# Mutating a minibinder against a phage head-closure protein

The target is the head-closure protein from unclassified Caudoviricetes.

Target sequence: MEVFKATKKPVTIEAIRFVETSRTQRKFGVSIEHNGMEVARFIGKPTRFPTVPDGTPQGKIVAVIETLEGDMHAELGDYIIKGVQGEFYPCKPEIFNATYNIHE

Starting binder, 86 residues: MELVFVFLPESNVSVIVELEDLKEFFEELKEEGIDEVYLSFNMEDMSEEEAQEKADKLAEEYGFEDIESDFIDGKSVFYAEVNLKQ

The predicted pose of the binder on its target:
Amino acid sequence: MEVFKATKKPVTIEAIRFVETSRTQRKFGVSIEHNGMEVARFIGKPTRFPTVPDGTPQGKIVAVIETLEGDMHAELGDYIIKGVQGEFYPCKPEIFNATYNIHE
Amino acid sequence: MELVFVFLPESNVSVIVELEDLKEFFEELKEEGIDEVYLSFNMEDMSEEEAQEKADKLAEEYGFEDIESDFIDGKSVFYAEVNLKQ
């Protein structure tokens, strides 16, 4: 069996980046504006936005996306990609930037 | 220094609030006309049984509804809802 080279055919996908847009100190607590509902609308499935422990007192905000195969997690700054078969998956920004060119 | 994370879906905002301030924060939200919020909070350094018992006590004290538990990265995470129209 021989090793061979191949080049992947170009495909265009849809994606949204899960982002924090601002932070504001409140009388009680810290308010974090993000685009979570736009992410949820893009996916079209139930989505939760808890924080999870990450070694800091505050933790990190994640998007928990329910799928038939189990929950997926996206952190702030991650892309959520809609694959060519309609499947959704998270992608780290450094990997996304290395593998895709953004149109428009 | 226990933290509660409050998600306000109508404004796409999450607020990080200390538990001791939570009741005053709820009063602030009521004045803003917010009817219902979604919460999460974490329990660390205790058994699953201890975490559930503490979560249930917080639910009684603060009016949390529909408590659900989850494990994310090996730690207990609790979800709840609060109706603020009361």

All structures and binding effects described here are computed predictions, and none is an experimental result.

## Step 1: Val13Lys and Glu24Asp

Val13Lys with Glu24Asp leaves predicted binding essentially unchanged. On binder strand 2, Val13 rests against target Ser31 and Glu33. Lysine keeps only the Glu33 contact and brings its positive charge near target Arg26. In binder helix 1, the shorter Asp24 still reaches target Phe28. The starting design remains the incumbent, the best design so far.

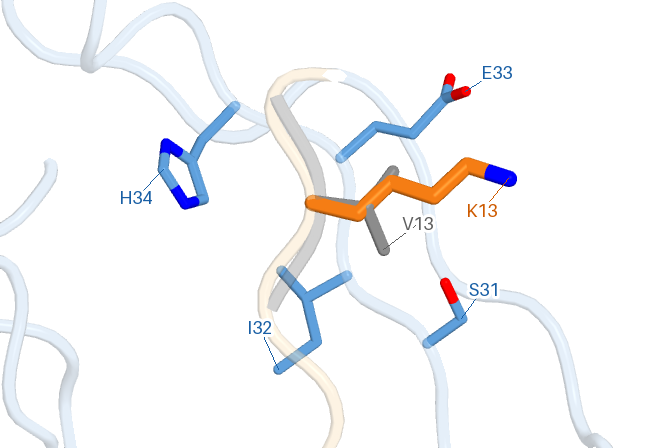
Val13Lys, with the old side chain in gray, the new one in orange and target Ser31 to His34 in blue. Throughout, dashed lines are the polar contacts of just the one model drawn; a bond that most other predictions lack is treated as absent in the text.

## Step 2: Glu24Asp and Ile72Val

Pairing Glu24Asp with Ile72Val makes little difference to the modelled interaction. Asp24 again lies against target Phe28. On binder strand 4, valine preserves isoleucine's contacts with target Val52 and His73 and adds Val64, so this patch seems to tolerate a smaller hydrophobic residue. Neither mutation is kept.

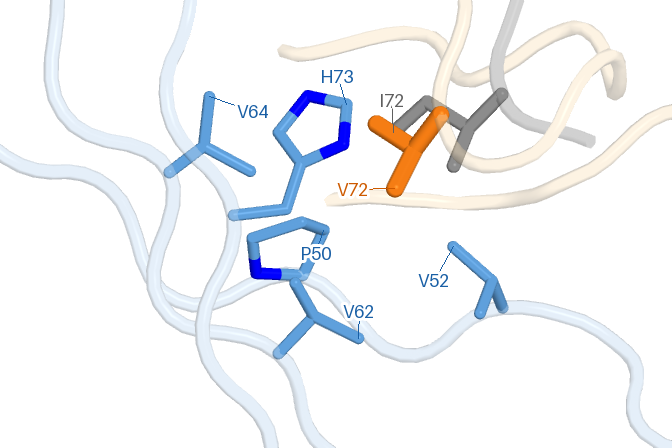
Ile72Val beside target Val52, Val64 and His73.

## Step 3: Asn12Ser and Glu24Asp

With Asn12Ser and Glu24Asp, the modelled interaction gets stronger, and both enter the incumbent. On binder strand 2, Ser12 retains asparagine's backbone pairing with target His34 and its hydrogen bonds to the backbone of target Gly36 and Met37. It trades a bond to target Glu38 for another to the His34 backbone.

A small hydroxyl may fit well here, where a target helix begins. Asp24 keeps its contact with target Phe28 and brings no gain in earlier pairs, so serine is the likelier cause, though it is not tested alone.

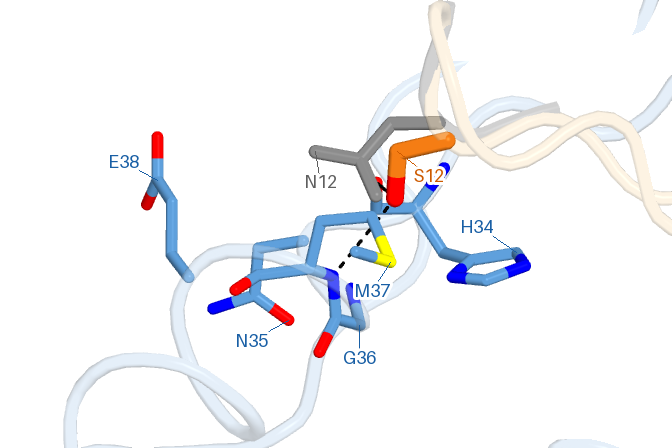
Asn12Ser near target His34, Gly36, Met37 and Glu38.

## Step 4: Val15Glu

Predicted binding holds steady with Val15Glu. Valine on binder strand 2 touches target Arg26 and Ser31, whereas glutamate leaves Arg26 and hydrogen-bonds to Ser31. Despite its charge, it forms no salt bridge with the arginine. The gain and loss may cancel, and Val15 stays.

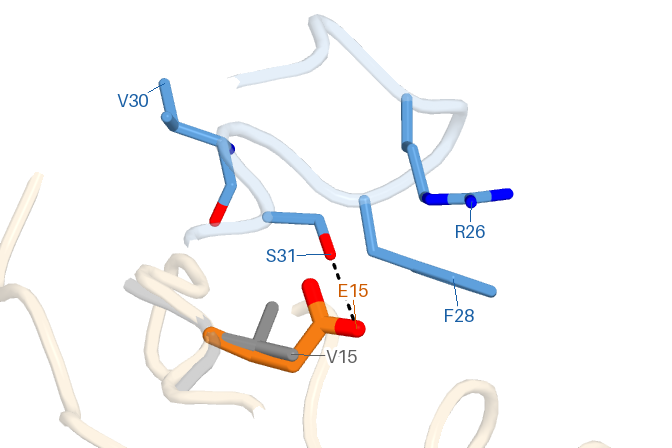
Val15Glu with target Arg26 and Ser31.

## Step 5: Ser12Ala and Glu68Tyr

Ser12Ala plus Glu68Tyr is predicted to destabilize the complex severely. Ala12 still pairs with target His34 through its backbone, but has no hydroxyl to bond to the main chain of target His34, Gly36 and Met37. On binder strand 4, Tyr68 replaces a salt bridge to target Arg48 with simple packing. Either polar loss could account for the drop, and both mutations are discarded.

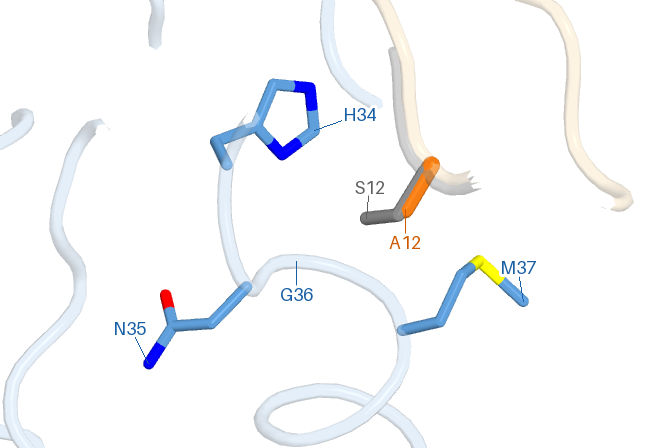
Ser12Ala facing target His34 to Met37.

## Step 6: Phe5Tyr and Ile16Met

Phe5Tyr and Ile16Met together leave the modelled interaction about as strong as before. On binder strand 1, Tyr5 stays against target Thr51 and adds a hydrogen bond to the backbone of target Pro57. Met16 preserves strand 2's pairing with target Val30, while its side chain moves from target Ile32 and Gln58 to Pro57. The rearrangement yields no net benefit, so the incumbent stands.

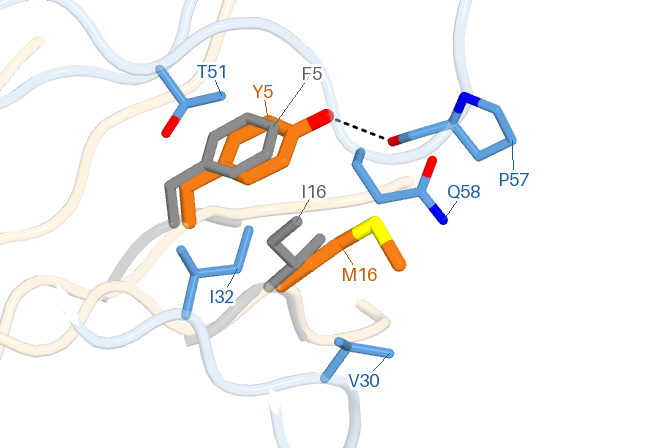
Phe5Tyr and Ile16Met among target Val30, Ile32, Thr51, Pro57 and Gln58.

## Step 7: Asn42Gln and Ile72Gln

After Asn42Gln and Ile72Gln, predicted binding is reduced. On binder strand 3, the longer Gln42 still touches target Pro53 but loses asparagine's hydrogen bond to the target Thr51 backbone. Gln72 gives up target Val52 and His73 and finds no lasting partner. A polar amide plausibly suits that largely hydrophobic patch poorly, although the two effects cannot be separated. The pair is dropped.

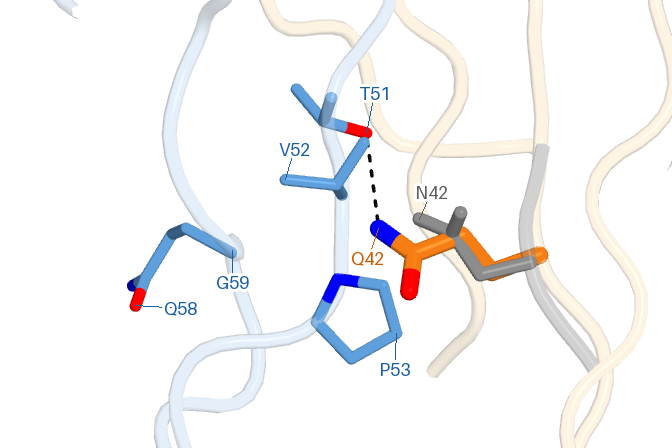
Asn42Gln next to target Thr51, Val52 and Pro53.

## Step 8: Val17Tyr and Asn42Leu

Val17Tyr with Asn42Leu makes the modelled interaction much weaker. Binder position 17, on strand 2, only grazes target Phe28 and Gly29 with either side chain. Leu42 retains target Pro53 but cannot make the side-chain hydrogen bond to Thr51, and binder Ile16 loses its contact with target Ile32. These modest changes do not clearly explain so large a drop. Neither mutation carries forward.

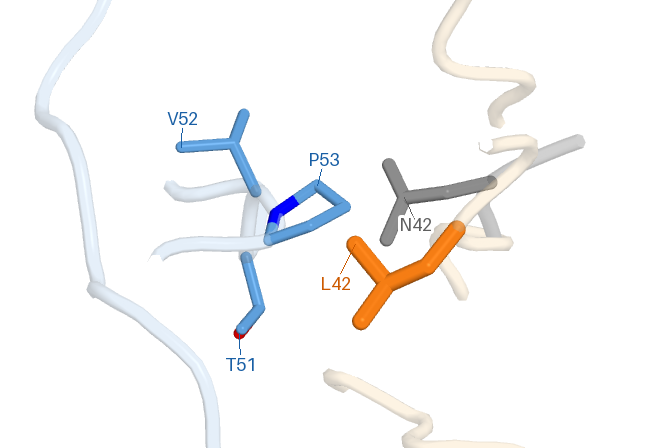
Asn42Leu alongside target Thr51 to Pro53.

## Step 9: Ser14Asn

Ser14Asn has no appreciable effect on predicted binding. In the middle of binder strand 2, asparagine keeps serine's backbone pairing with target Ile32 and hydrogen bond to His34. It also bonds to target Thr51 and the Phe49 backbone, and touches Ile61. However, binder Phe7 loses target His34 and Met37, which may offset these additions. The incumbent retains Ser14.

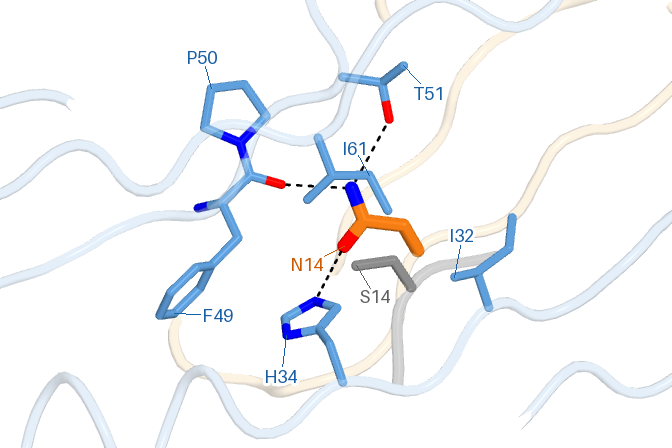
Ser14Asn among target Ile32, His34, Phe49, Thr51 and Ile61.

## Step 10: Ile72Leu

Ile72Leu is predicted to stabilize the complex and joins the incumbent. Leucine keeps target His73 and exchanges Val52 for Pro50 and Val64. The two side chains are the same size, so the benefit probably comes from shape: leucine branches farther from the backbone. Elsewhere, binder Leu3 and Phe5 gain target Pro57 and Gln58, respectively. Binder Asn42 loses its hydrogen bond to target Thr51, suggesting that this bond is dispensable.

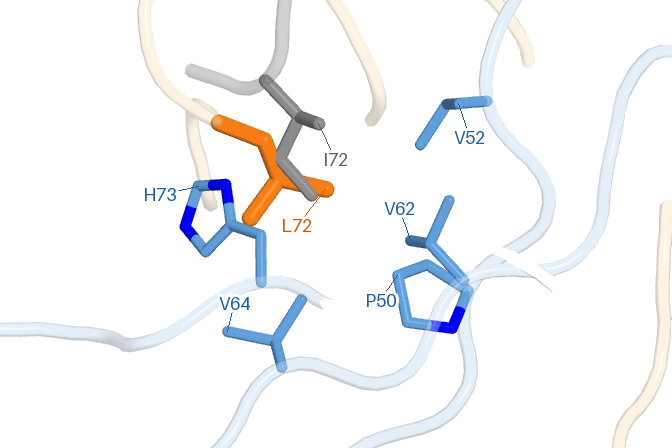
Ile72Leu with target Pro50, Val52, Val64 and His73.

## Step 11: Ser12Val and Leu29Met

With Ser12Val and Leu29Met, predicted binding falls sharply. Val12 lies against target Gly36, Met37 and Phe49, but all of serine's hydrogen bonds to the target disappear, including the backbone pairing with His34. Position 29 in binder helix 1 hardly reaches target Arg26 before or after. As in step 5, the missing hydroxyl is a plausible cause. The incumbent is retained.

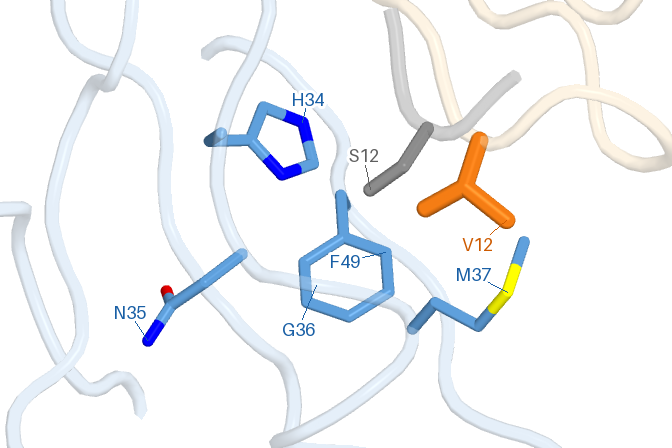
Ser12Val near target His34, Gly36, Met37 and Phe49.

## Step 12: Ser11Pro and Glu44Asp

The loop mutations Ser11Pro and Glu44Asp greatly weaken the modelled interaction. Binder position 11 has only marginal contact with target Glu33 either way, yet its neighbor Ser12 loses side-chain bonds to the backbone of target His34 and Gly36. Proline's rigid ring may misalign the serine. The shorter Asp44 also loses glutamate's contact with target Pro53, so both mutations may contribute, and neither is kept.

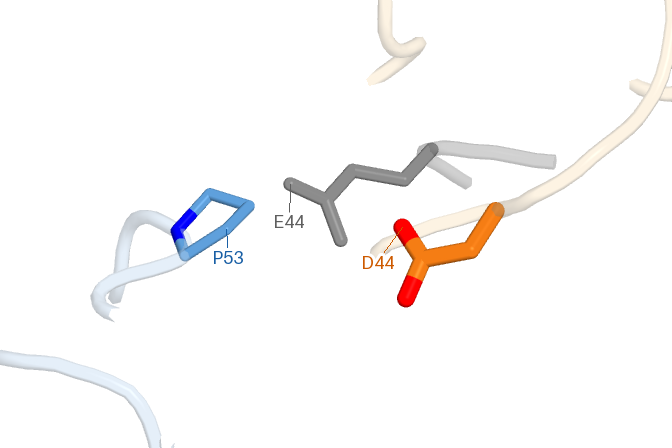
Glu44Asp beside target Pro53.

## Step 13: Ser14His and Tyr79Leu

Combining Ser14His with Tyr79Leu is predicted to destabilize the complex substantially. His14 keeps serine's contacts and adds packing and a hydrogen bond with target Phe49. Its bulk may disturb nearby binder residues, since Phe7 loses target Met37 and binder Ser12 again loses bonds to target His34 and Gly36. On binder strand 5, Leu79 keeps target Pro50 but lacks tyrosine's contact with Arg48. Both are set aside.

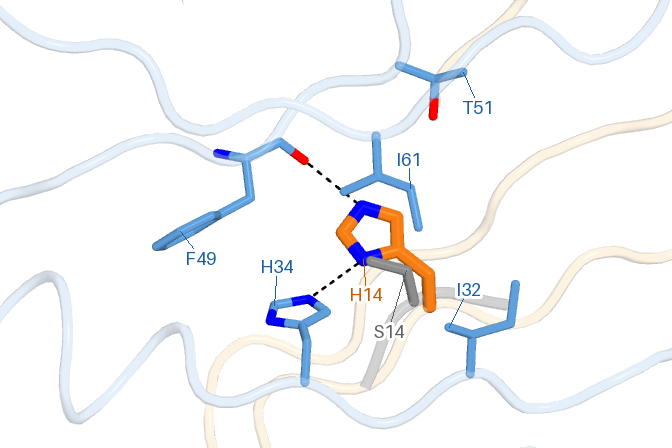
Ser14His amid target Ile32, His34, Phe49 and Ile61.

## Step 14: Ser14Ala and Tyr79His

Ser14Ala and Tyr79His leave predicted binding greatly reduced. Ala14 maintains backbone pairing with target Ile32 but loses the His34 hydrogen bond and the Ile61 contact. Where Tyr79 rests on target Arg48 and Pro50, histidine merely brushes Pro50 and Thr51. Both replacements of Tyr79 accompany large losses, suggesting that its ring matters, but binder position 14 changes each time too. The incumbent stays.

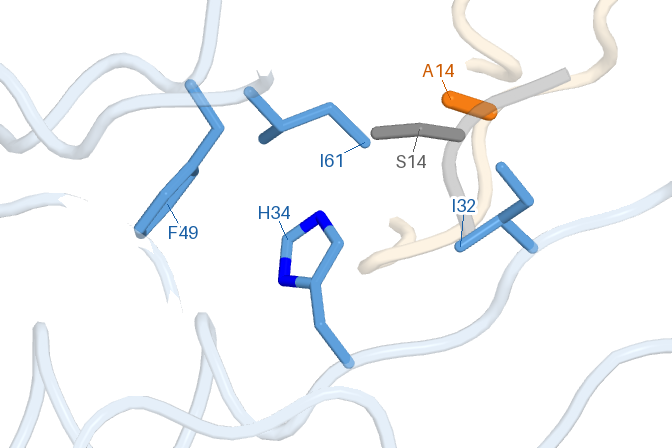
Ser14Ala facing target Ile32, His34, Phe49 and Ile61.

## Step 15: Val13Thr and Ser14Asn

Val13Thr with Ser14Asn improves predicted binding, giving a new incumbent. Thr13 keeps valine's contacts with target Ser31 and Glu33, and its hydroxyl may suit those polar neighbors. Asn14 again adds bonds to target Thr51 and the Phe49 backbone, this time without costing binder Phe7 its contacts.

Asparagine alone is neutral in step 9. The gain could therefore come from threonine, from the pair, or from asparagine in a binder that now carries Leu72.

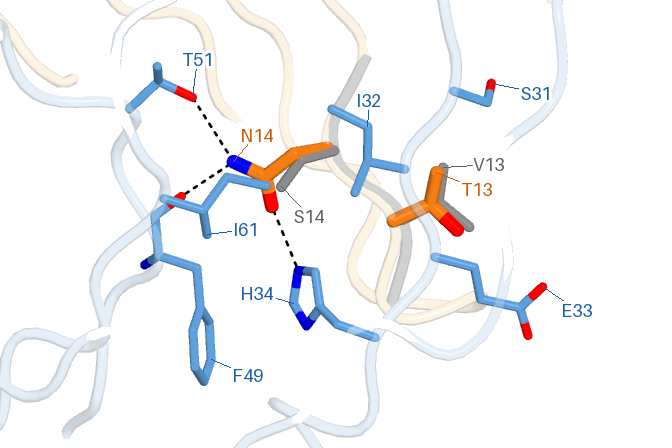
Val13Thr and Ser14Asn with target Ser31 to His34, Phe49 and Thr51.

## Step 16: Val17Phe

Under Val17Phe, the modelled interaction is essentially unchanged. Like valine, the larger ring only skims target Phe28 and Gly29, while binder Ile16 loses target Gln58. Aromatic bulk appears tolerated here, so size at position 17 alone is unlikely to explain step 8. Val17 remains.

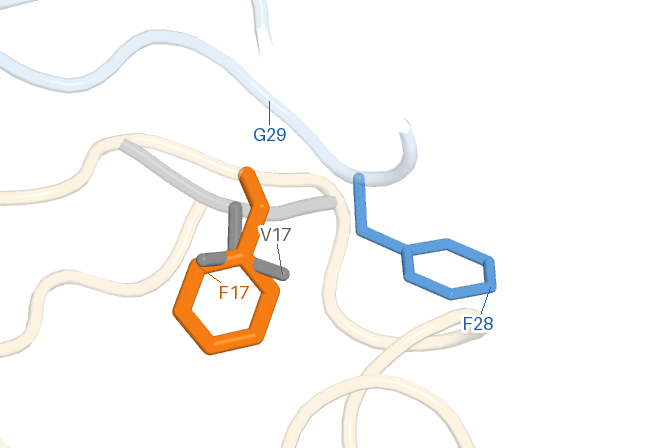
Val17Phe near target Phe28 and Gly29.

## Step 17: Asp24Glu and Glu44Leu

Asp24Glu, a reversion, together with Glu44Leu is predicted to destabilize the complex. Each retains its target partner, Phe28 and Pro53 respectively, so the direct contacts do not explain the result. The effect may be indirect, as binder Leu72 loses target Arg48 and Pro50, and binder Asp73 loses target Val52. The pair is not adopted.

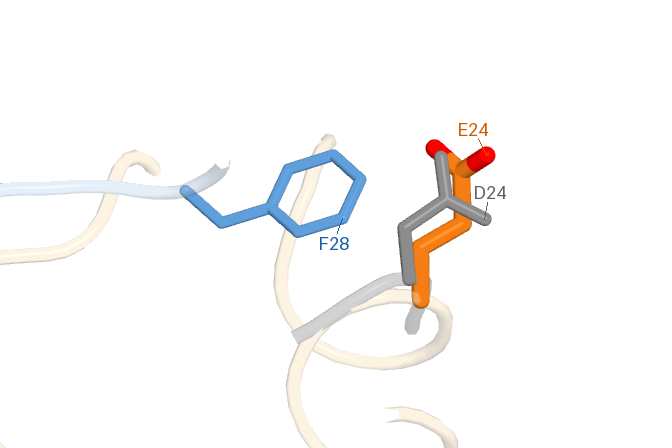
Asp24Glu next to target Phe28.

## Step 18: Glu44Gly and Asp73Glu

With Glu44Gly and Asp73Glu, the modelled interaction gets weaker. Gly44 has no side chain to rest on target Pro53. In another binder loop, Asp73 touches target Val52 and hydrogen-bonds to target His73, whereas the longer glutamate makes only glancing contact with that histidine. Either loss could matter, and the incumbent stands.

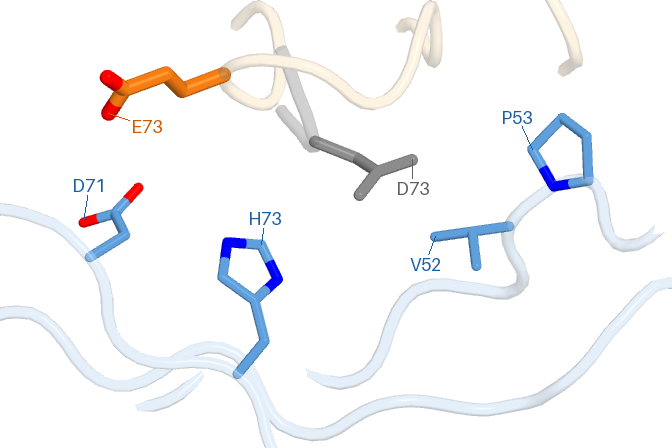
Binder Asp73Glu beside target Val52, Pro53, Asp71 and His73.

## The final design

The best design is the incumbent from step 15, carrying Asn12Ser, Val13Thr, Ser14Asn, Glu24Asp and Ile72Leu. Its predicted binding is greatly improved over the start, and its interface is modelled with confidence.

Final binder: MELVFVFLPESSTNVIVELEDLKDFFEELKEEGIDEVYLSFNMEDMSEEEAQEKADKLAEEYGFEDIESDFLDGKSVFYAEVNLKQ

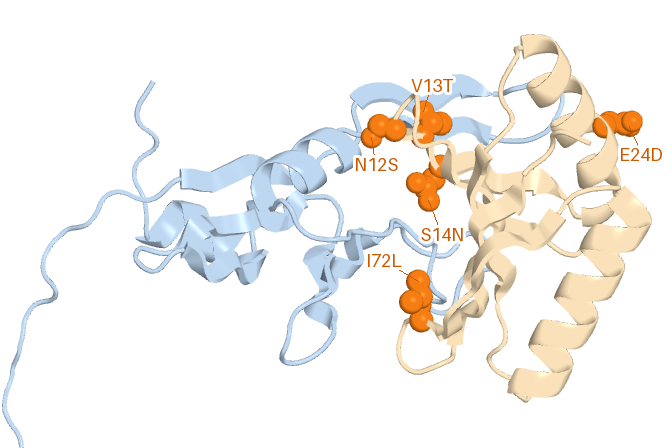
The final complex, with the target in pale blue, the binder in pale orange and side chains that differ from the start as orange spheres.

## What this target wants from a binder

The predictions favor a binder strand whose positions 12, 14 and 16 pair with the backbone of target His34, Ile32 and Val30. Compact polar side chains suit one end of this strand: serine at 12 to bond to the target main chain, and threonine at 13 combined with asparagine at 14.

Around it, they favor leucine at binder position 72, near target Pro50, the only gain traced to a single mutation. The best model also keeps binder Phe7 against target Met37 and Phe49, and binder Tyr79 against target Arg48 and Pro50. Binder helix 1 covers target Phe28, and acidic binder residues form salt bridges with target Arg26 and Arg48.

The predictions disfavor binders with alanine or valine at 12, proline at 11, alanine or histidine at 14, or glutamine at 72, as well as the tested replacements of Asn42, Glu44, Glu68, Asp73 and Tyr79. These warnings all come from paired mutations, so individual blame is uncertain. Added contacts alone do not ensure stronger predicted binding, especially when neighboring residues lose theirs.